# A nanobody interface on NrdH-redoxin

The nanobody covers a surface of NrdH-redoxin, from Mycobacteriales, where a helix bearing acidic and aliphatic side chains meets several loops. Every structure and outcome described here is a computational prediction, and none comes from an assay.

Target sequence: MTITVLTQPNCAACRWVTKSLDAEGLPYELRDVRDDPSAEDLLVGIYQRLRPGMHPQTPVTILEDHGIVFGPDIRSRLRELRQASAA

Starting nanobody: EVQLLESGGGEVQPGGSLRLSCAASGFTFSKSAMSWYRQAPGKQREWVSTILSRGITIYAESVKGRFTISRDNAKNTLYLQMSSLRAEDTAVYYCAKVQGFGPFGQDPDPDTYWGQGTLVTVKP

Folding the sequences together gives this model.
Amino acid sequence: MTITVLTQPNCAACRWVTKSLDAEGLPYELRDVRDDPSAEDLLVGIYQRLRPGMHPQTPVTILEDHGIVFGPDIRSRLRELRQASAA
Amino acid sequence: EVQLLESGGGEVQPGGSLRLSCAASGFTFSKSAMSWYRQAPGKQREWVSTILSRGITIYAESVKGRFTISRDNAKNTLYLQMSSLRAEDTAVYYCAKVQGFGPFGQDPDPDTYWGQGTLVTVKP
């Protein structure tokens, strides 16, 4: 499973997401939306499709084929993925 | 030093139109994302629209289809064309230089620079 976190400096919620992924032993790629124009475009595109009319914010976590998590609340999604795997 | 000066505010009847301008200086305007925010009396400042350096535009749901953000990089000027104005659009409108999109729970981004604001009043 490929995990990408759209992130930026000085983002406490971004650190919470990466700490949560680290605790699960899950590898991930960080893409900084302030330095990477394609990451900025991806952030905007995700919001315009899934949360239109909302001001885009980091983090956004892309779980390959398992969906997208907005903001810091990734632990509930990771719990769901563990339960699905064990079943 | 970053300086942002809004103009174009005023009184308008419901359904009317206004064009706001923001003269910018002290930074490379063409490489910066720019936003409009507004603050109605007794309310928190809220995001209205953003234009990225490459020209991608996004809007809050409450203004989508009625407001158009644009920029003129040769004149270092940001614009907001407002149409179909409603009473709930009454607010002080702020031009903002942003670094892009802020972190969760911090809208606006703490690195945002603000103008002094221009008042838009839509008559009842």

Residues are numbered sequentially along each chain, without an antibody scheme. The binder's CDR2 faces the target helix around E40, while CDR3 runs along the loops carrying target Q8, R34 and T58. Each round makes replacements in the parent, the best design so far, and only a variant that improves on it becomes the next parent.

## The CDR3 tip and the acidic helix

Round 1 makes the replacement F104N. Binder F104 rests against target A13, G71 and P72 and shares a backbone hydrogen bond with T58. With F104N, the binder is predicted to hold the target far less firmly. No reliable pose emerges, but a small polar amide probably cannot cover this nonpolar patch as the ring does.

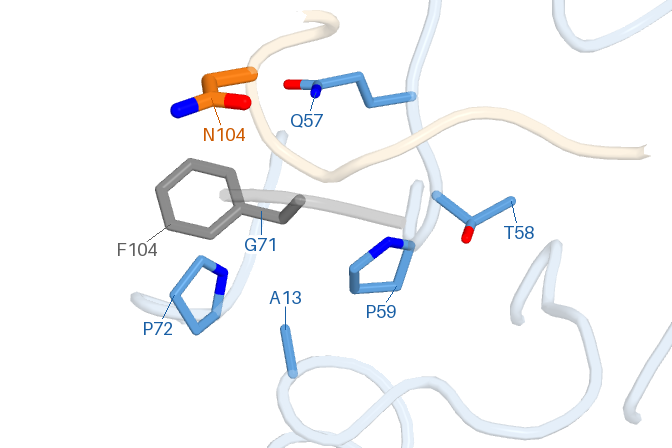
F104N laid onto the parent's pose, with the old side chain gray, the new one orange and target residues including A13, G71 and P72 blue. Throughout, dashed lines are the polar contacts of just the one model drawn; the text counts only contacts that most of the models share.

Round 2 tries L52Y, at a leucine lying against target E40. Edited this way, the binder is expected to bind less strongly. Its placement is uncertain, so the idea that tyrosine is too bulky beside the helix remains an inference.

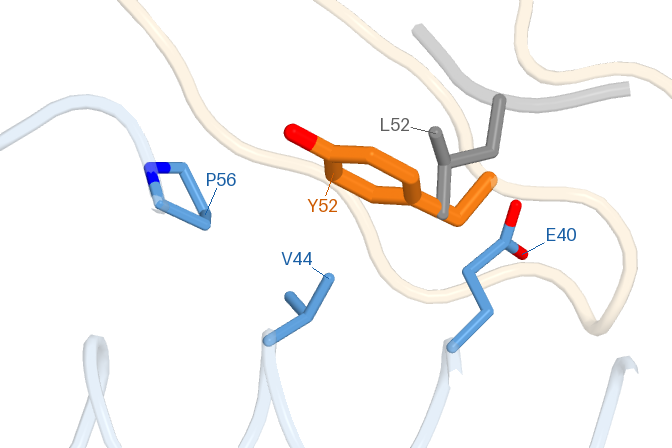
L52Y beside target E40, V44 and P56.

Round 3 combines R54K and I56V. Binder R54 forms a salt bridge with target D41, and I56 grazes target D41 and V44. According to the structural model, the pair greatly decreases binding. No dependable pose results, and although both replacements are conservative, the loss cannot be assigned to either alone.

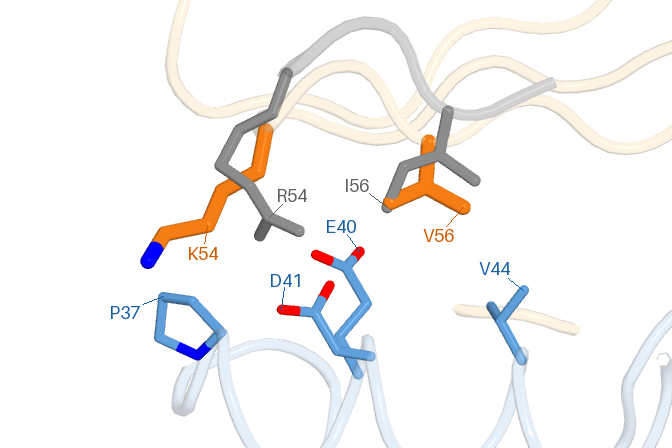
R54K and I56V with target P37, E40, D41 and V44.

Round 4 pairs R54S, at the arginine bridging to target D41, with P103V, at a proline touching target Q8 and C11. The variant roughly keeps its predicted affinity, and the parent stays. Serine hydrogen-bonds to D41, and valine retains the proline's partners. Binder G102 and Q106 gain hydrogen bonds to the target backbone, perhaps offsetting the loss of the salt bridge and of some contact with target H55.

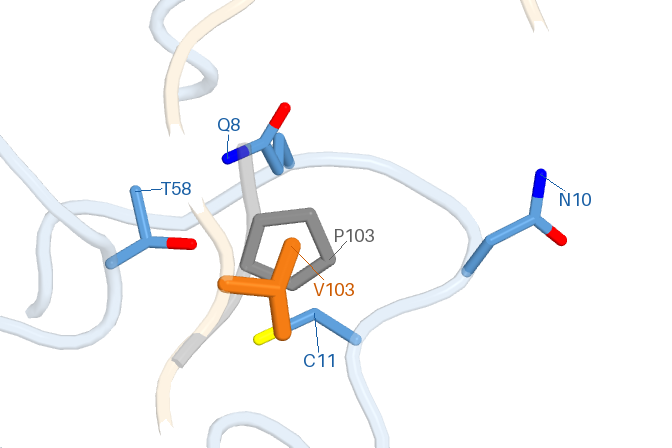
P103V near target Q8, N10, C11 and T58.

Round 5 introduces L52Q where leucine meets target E40. With this replacement in the binder, binding is expected to weaken sharply. The complex cannot be modelled with confidence; plausibly the aliphatic stem of E40 suits a nonpolar neighbour of leucine's shape better than an amide.

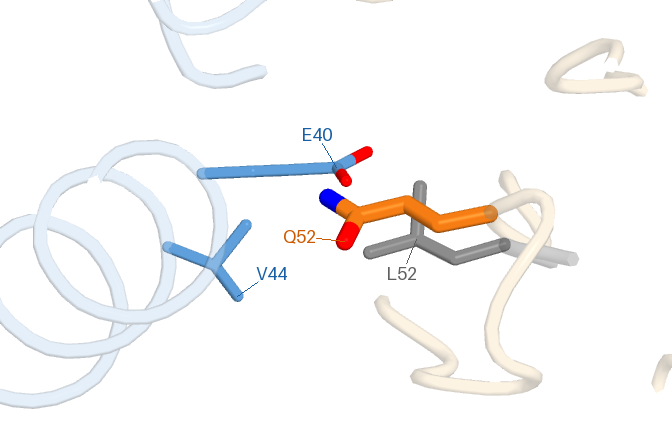
L52Q beside target E40 and V44.

Round 6 looks at R54L, again at the partner of target D41. The prediction is much reduced binding, with no trustworthy pose. Leucine can offer D41 neither a salt bridge nor a hydrogen bond, a likely cause, although the lysine variant shows that a polar group here is no guarantee.

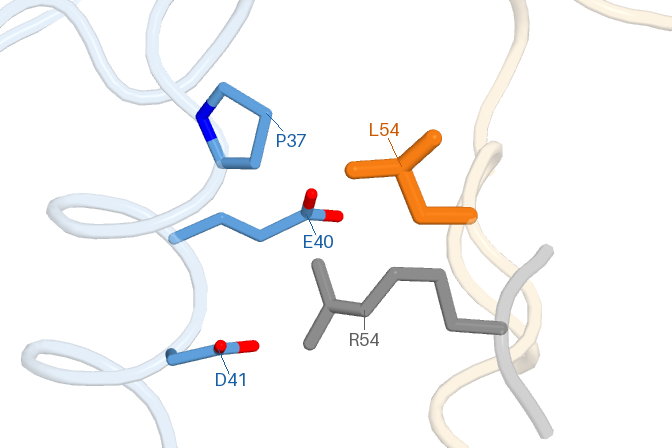
R54L with target P37, E40 and D41.

## The edges of the site

Round 7 makes I58L and Q99P. Binder I58 sits against target Q48 and P56, while Q99 only brushes target R34. With both replacements, the binder holds the target more firmly in the model, and this variant becomes the parent. L58 keeps the old contacts and reaches target V44, and P99 settles against R34. Closer packing or a stiffer CDR3 could be responsible, but neither replacement is tested alone.

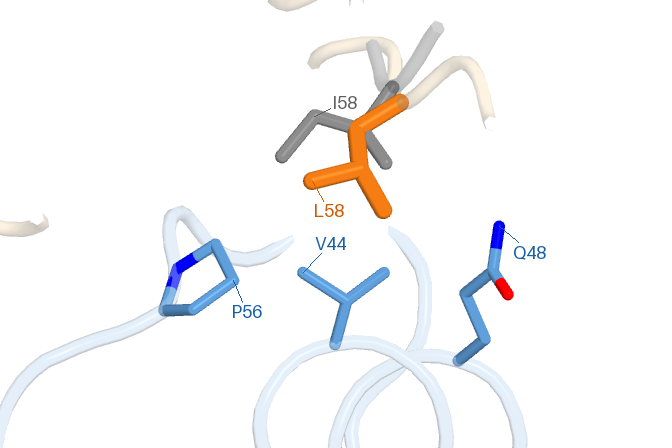
I58L with target V44, Q48 and P56.

Round 8 tries I56Y, at an isoleucine in marginal contact with target D41, V44 and Q48. So edited, the binder is predicted to bind less strongly. Tyrosine finds no lasting partner, although binder R54 now touches target P37. The large ring seems to fit this edge poorly.

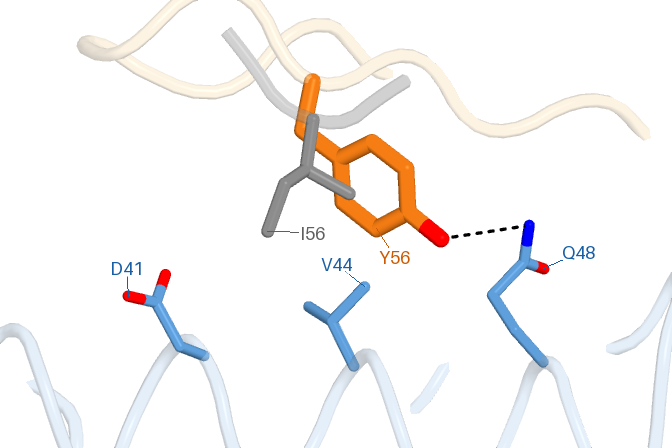
I56Y near target D41, V44 and Q48.

## Around the target's H55 loop

Round 9 makes D107A, at an aspartate that both hydrogen-bonds to target H55 and lies against it. According to the model, this greatly decreases binding. No settled pose is obtained. Alanine cannot form that bond, but round 4 loses it without net cost, so D107 may also help to shape CDR3.

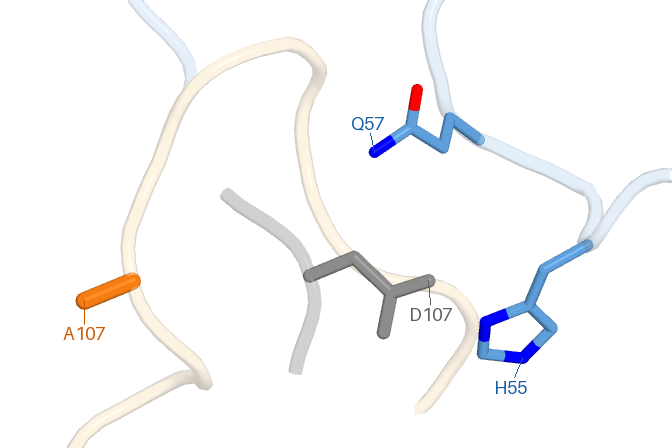
D107A laid onto the parent's pose, with target H55 and Q57.

Round 10 combines Y59Q and F101E. Binder Y59 skims target G53, whereas F101 nestles among target E40, L43, V44, H55 and P56, its backbone bonded to Q8. The variant loses much of its predicted affinity and cannot be placed reliably. A carboxylate in a largely nonpolar pocket next to E40 is the likelier cause, though Y59Q may contribute.

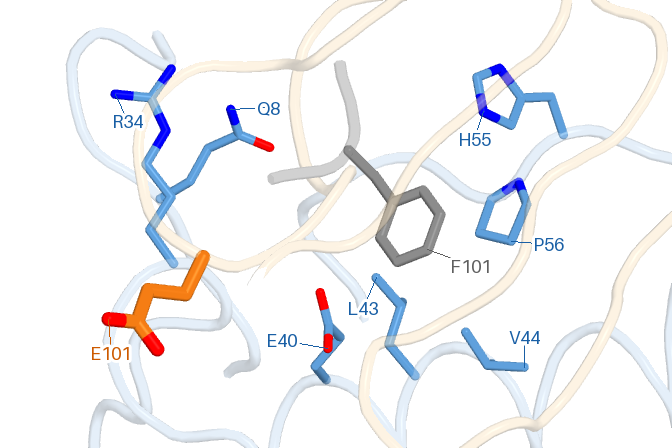
F101E laid onto the parent's pose, among target residues including E40, L43, V44, H55 and P56.

Round 11 introduces G102P, at a glycine whose backbone hydrogen-bonds to that of target T58. With proline in place, binding is expected to improve greatly, and the replacement joins I58L and Q99P in the parent. P102 keeps the bond and adds contact with target H55. Binder T50 gains a hydrogen bond to H55, and R54 gains a salt bridge with target E40 and a bond to the P37 backbone, while some packing against target V44, R34 and Q8 is lost. Proline restricts backbone rotation, so it probably holds CDR3 near its bound shape while its ring supplies new surface.

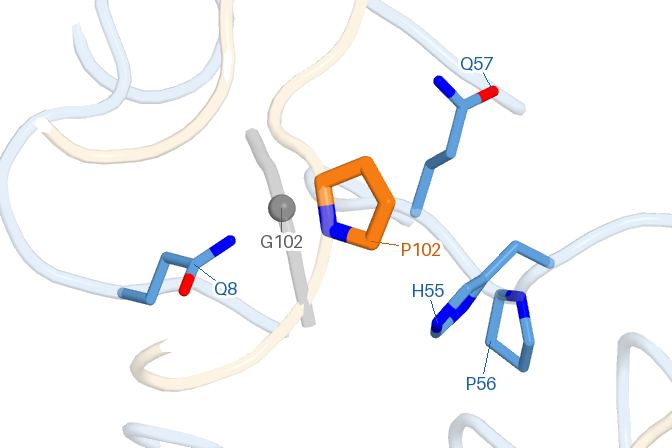
G102P with target Q8, H55, P56 and Q57.

Round 12 examines Y59H, at the tyrosine that just reaches target G53. The prediction is essentially no effect on binding, so the parent is retained. Histidine makes the same faint contact, suggesting that either ring serves at this peripheral position.

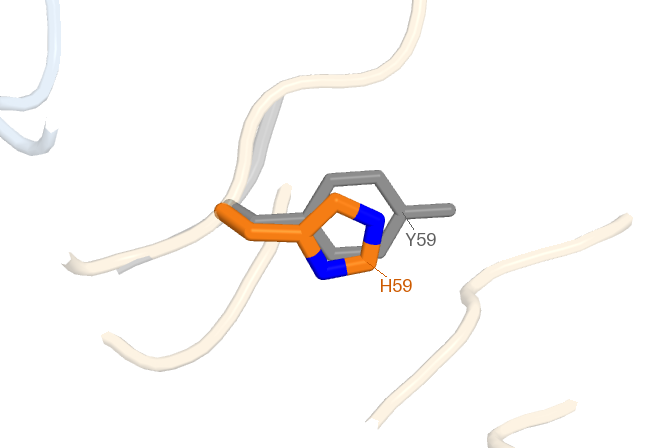
Y59H, with no target residue near enough to be drawn.

## CDR2 along the helix

Round 13 makes I56T, where isoleucine lightly touches target D41 and V44. With I56T, the modelled binder holds the target less firmly. Threonine grazes target V44 and Q48, and binder T50 and R54 lose the bonds gained in round 11. I56 may therefore matter by positioning its neighbours.

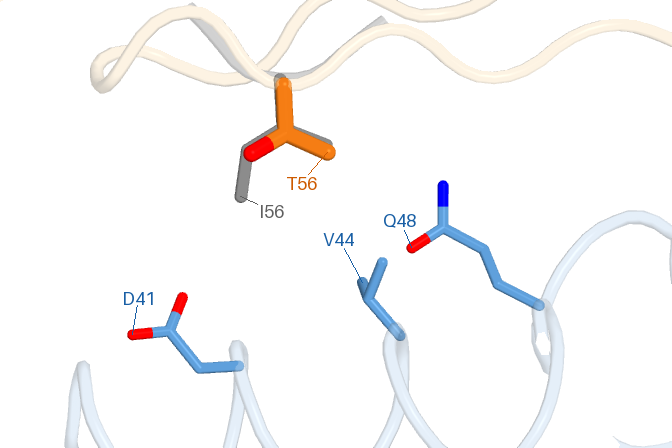
I56T near target D41, V44 and Q48.

Round 14 tests L52I, exchanging the leucine against target E40 for its isomer. After this replacement, the binder is expected to bind far less strongly. Isoleucine touches target V44 as well as E40, but the contacts of binder T50, F101 and Q106 with target H55, V33 and C11, respectively, disappear. Branching next to the backbone may shift the binder's seating.

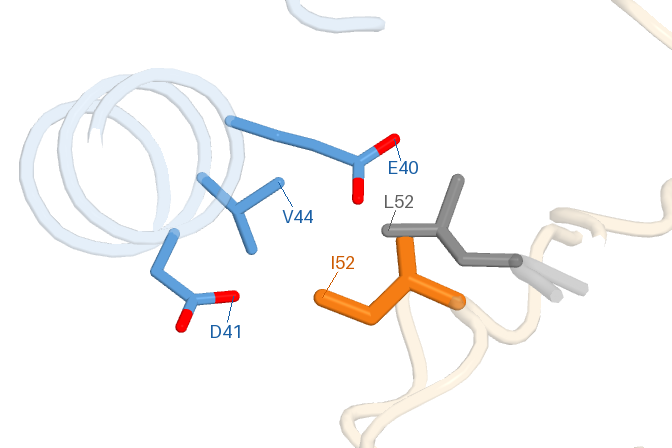
L52I beside target E40, D41 and V44.

Round 15 tries L52V at the same contact with target E40. In the structural model, this decreases binding steeply. Valine still meets E40, yet binder T50 and R54 again lose their added bonds. Since aromatic, polar and β-branched substitutes all fare worse, the site appears to need leucine's particular shape as well as its hydrophobicity.

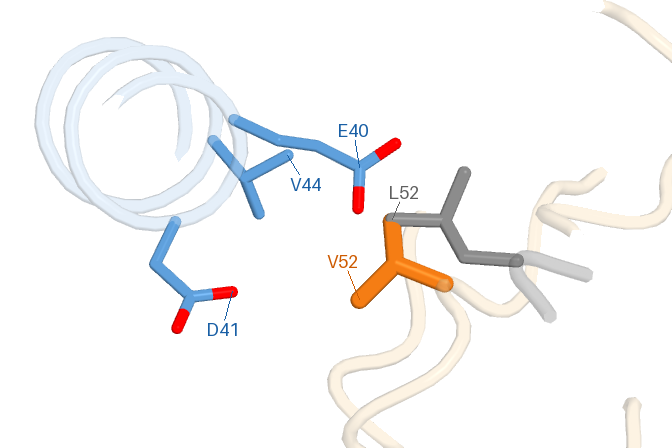
L52V beside target E40, D41 and V44.

## The nonpolar pocket and the R34 loop

Round 16 makes F101W, at the ring enclosed by target V33, E40, L43, V44, H55 and P56. The variant loses predicted affinity. Tryptophan keeps these partners and adds a hydrogen bond to E40, but binder T50, R54 and Q106 lose contacts with target H55, P37 and C11, respectively. The larger ring may be accommodated at its neighbours' expense.

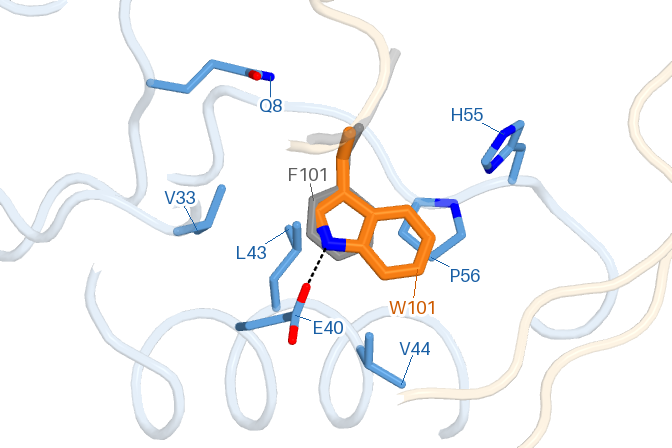
F101W among target residues including V33, E40, L43, V44 and H55.

Round 17 introduces P99D, at a proline that now only borders target Q8 and R34. If aspartate is placed here, binding is predicted to weaken. D99 hydrogen-bonds to R34 through its backbone but forms no salt bridge, and CDR3 loses contacts with target H55, C11 and N10. Removing proline may loosen the loop without a compensating charge pair.

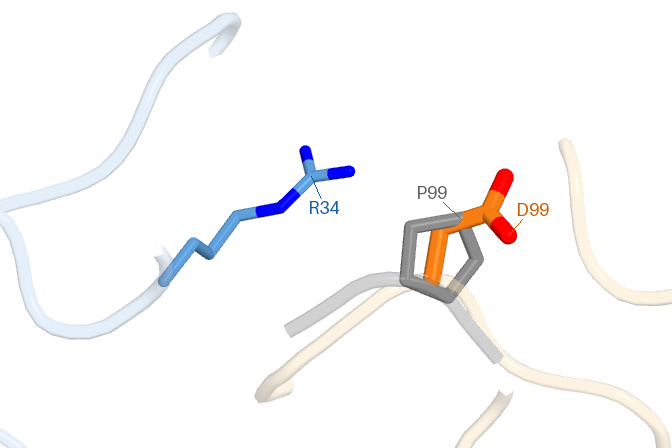
P99D beside target R34.

Round 18 looks at R54Y together with F101I. Binder R54 bridges to target E40 and D41 and bonds to the P37 backbone, while F101 fills the pocket around target L43 and V44. The computed outcome is greatly reduced binding, with no credible pose. Losing the positive charge, the aromatic ring or both could explain it.

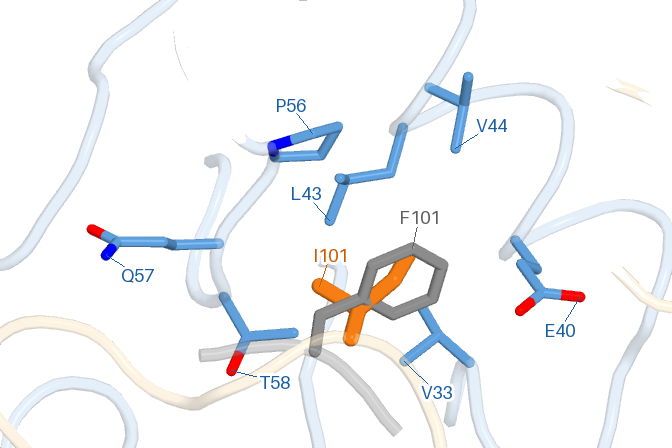
F101I among target residues including V33, E40, L43, V44 and P56.

## What this surface favors

The best design is the parent established in round 11, carrying I58L, Q99P and G102P. It is predicted to bind far better than the starting nanobody, with moderate confidence in the modelled interface.

Final sequence: EVQLLESGGGEVQPGGSLRLSCAASGFTFSKSAMSWYRQAPGKQREWVSTILSRGITLYAESVKGRFTISRDNAKNTLYLQMSSLRAEDTAVYYCAKVPGFPPFGQDPDPDTYWGQGTLVTVKP

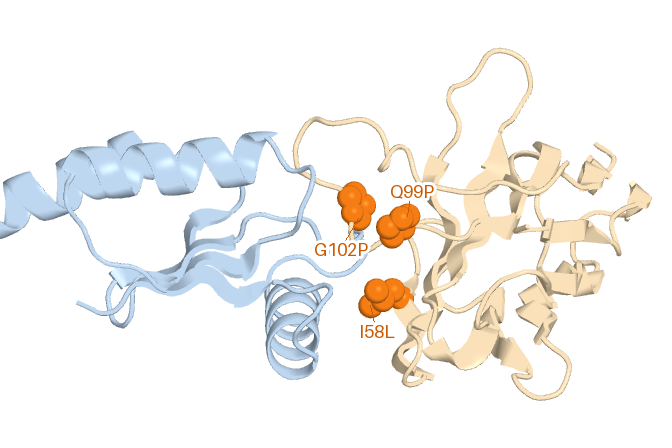
The whole final complex, with the target pale blue, the binder pale orange and the side chains that differ from the start as orange spheres.

The predictions favor a proline-rich CDR3 presenting aromatic rings. Binder F101 fills the pocket between the target's helix and its H55 loop, and binder F104 covers target A13, G71 and P72. Proline at binder position 102, the only gain isolated to a single replacement, touches target H55 while preserving backbone pairing with T58. Binder L58 and P99 are favored as a pair, and aspartate is preferred to alanine at 107.

Along the acidic helix, the predictions favor leucine at binder position 52, isoleucine at 56 and arginine at 54, opposite target E40 and D41. Serine at 54 is tolerated alongside P103V in the starting design, as is histidine at 59 in the final one. Binder W47, T50, E61, Q106 and D109 also contact the target, but their alternatives are untested.

The predictions disfavor β-branched, polar or aromatic substitutes at binder position 52, tyrosine or threonine at 56, leucine at 54, aspartate at 99, a larger ring at 101 and a small amide at 104. An added local contact is not enough, as L52I and F101W show: a side chain seems to do best when it fits its own site and leaves the surrounding hydrogen bonds in place.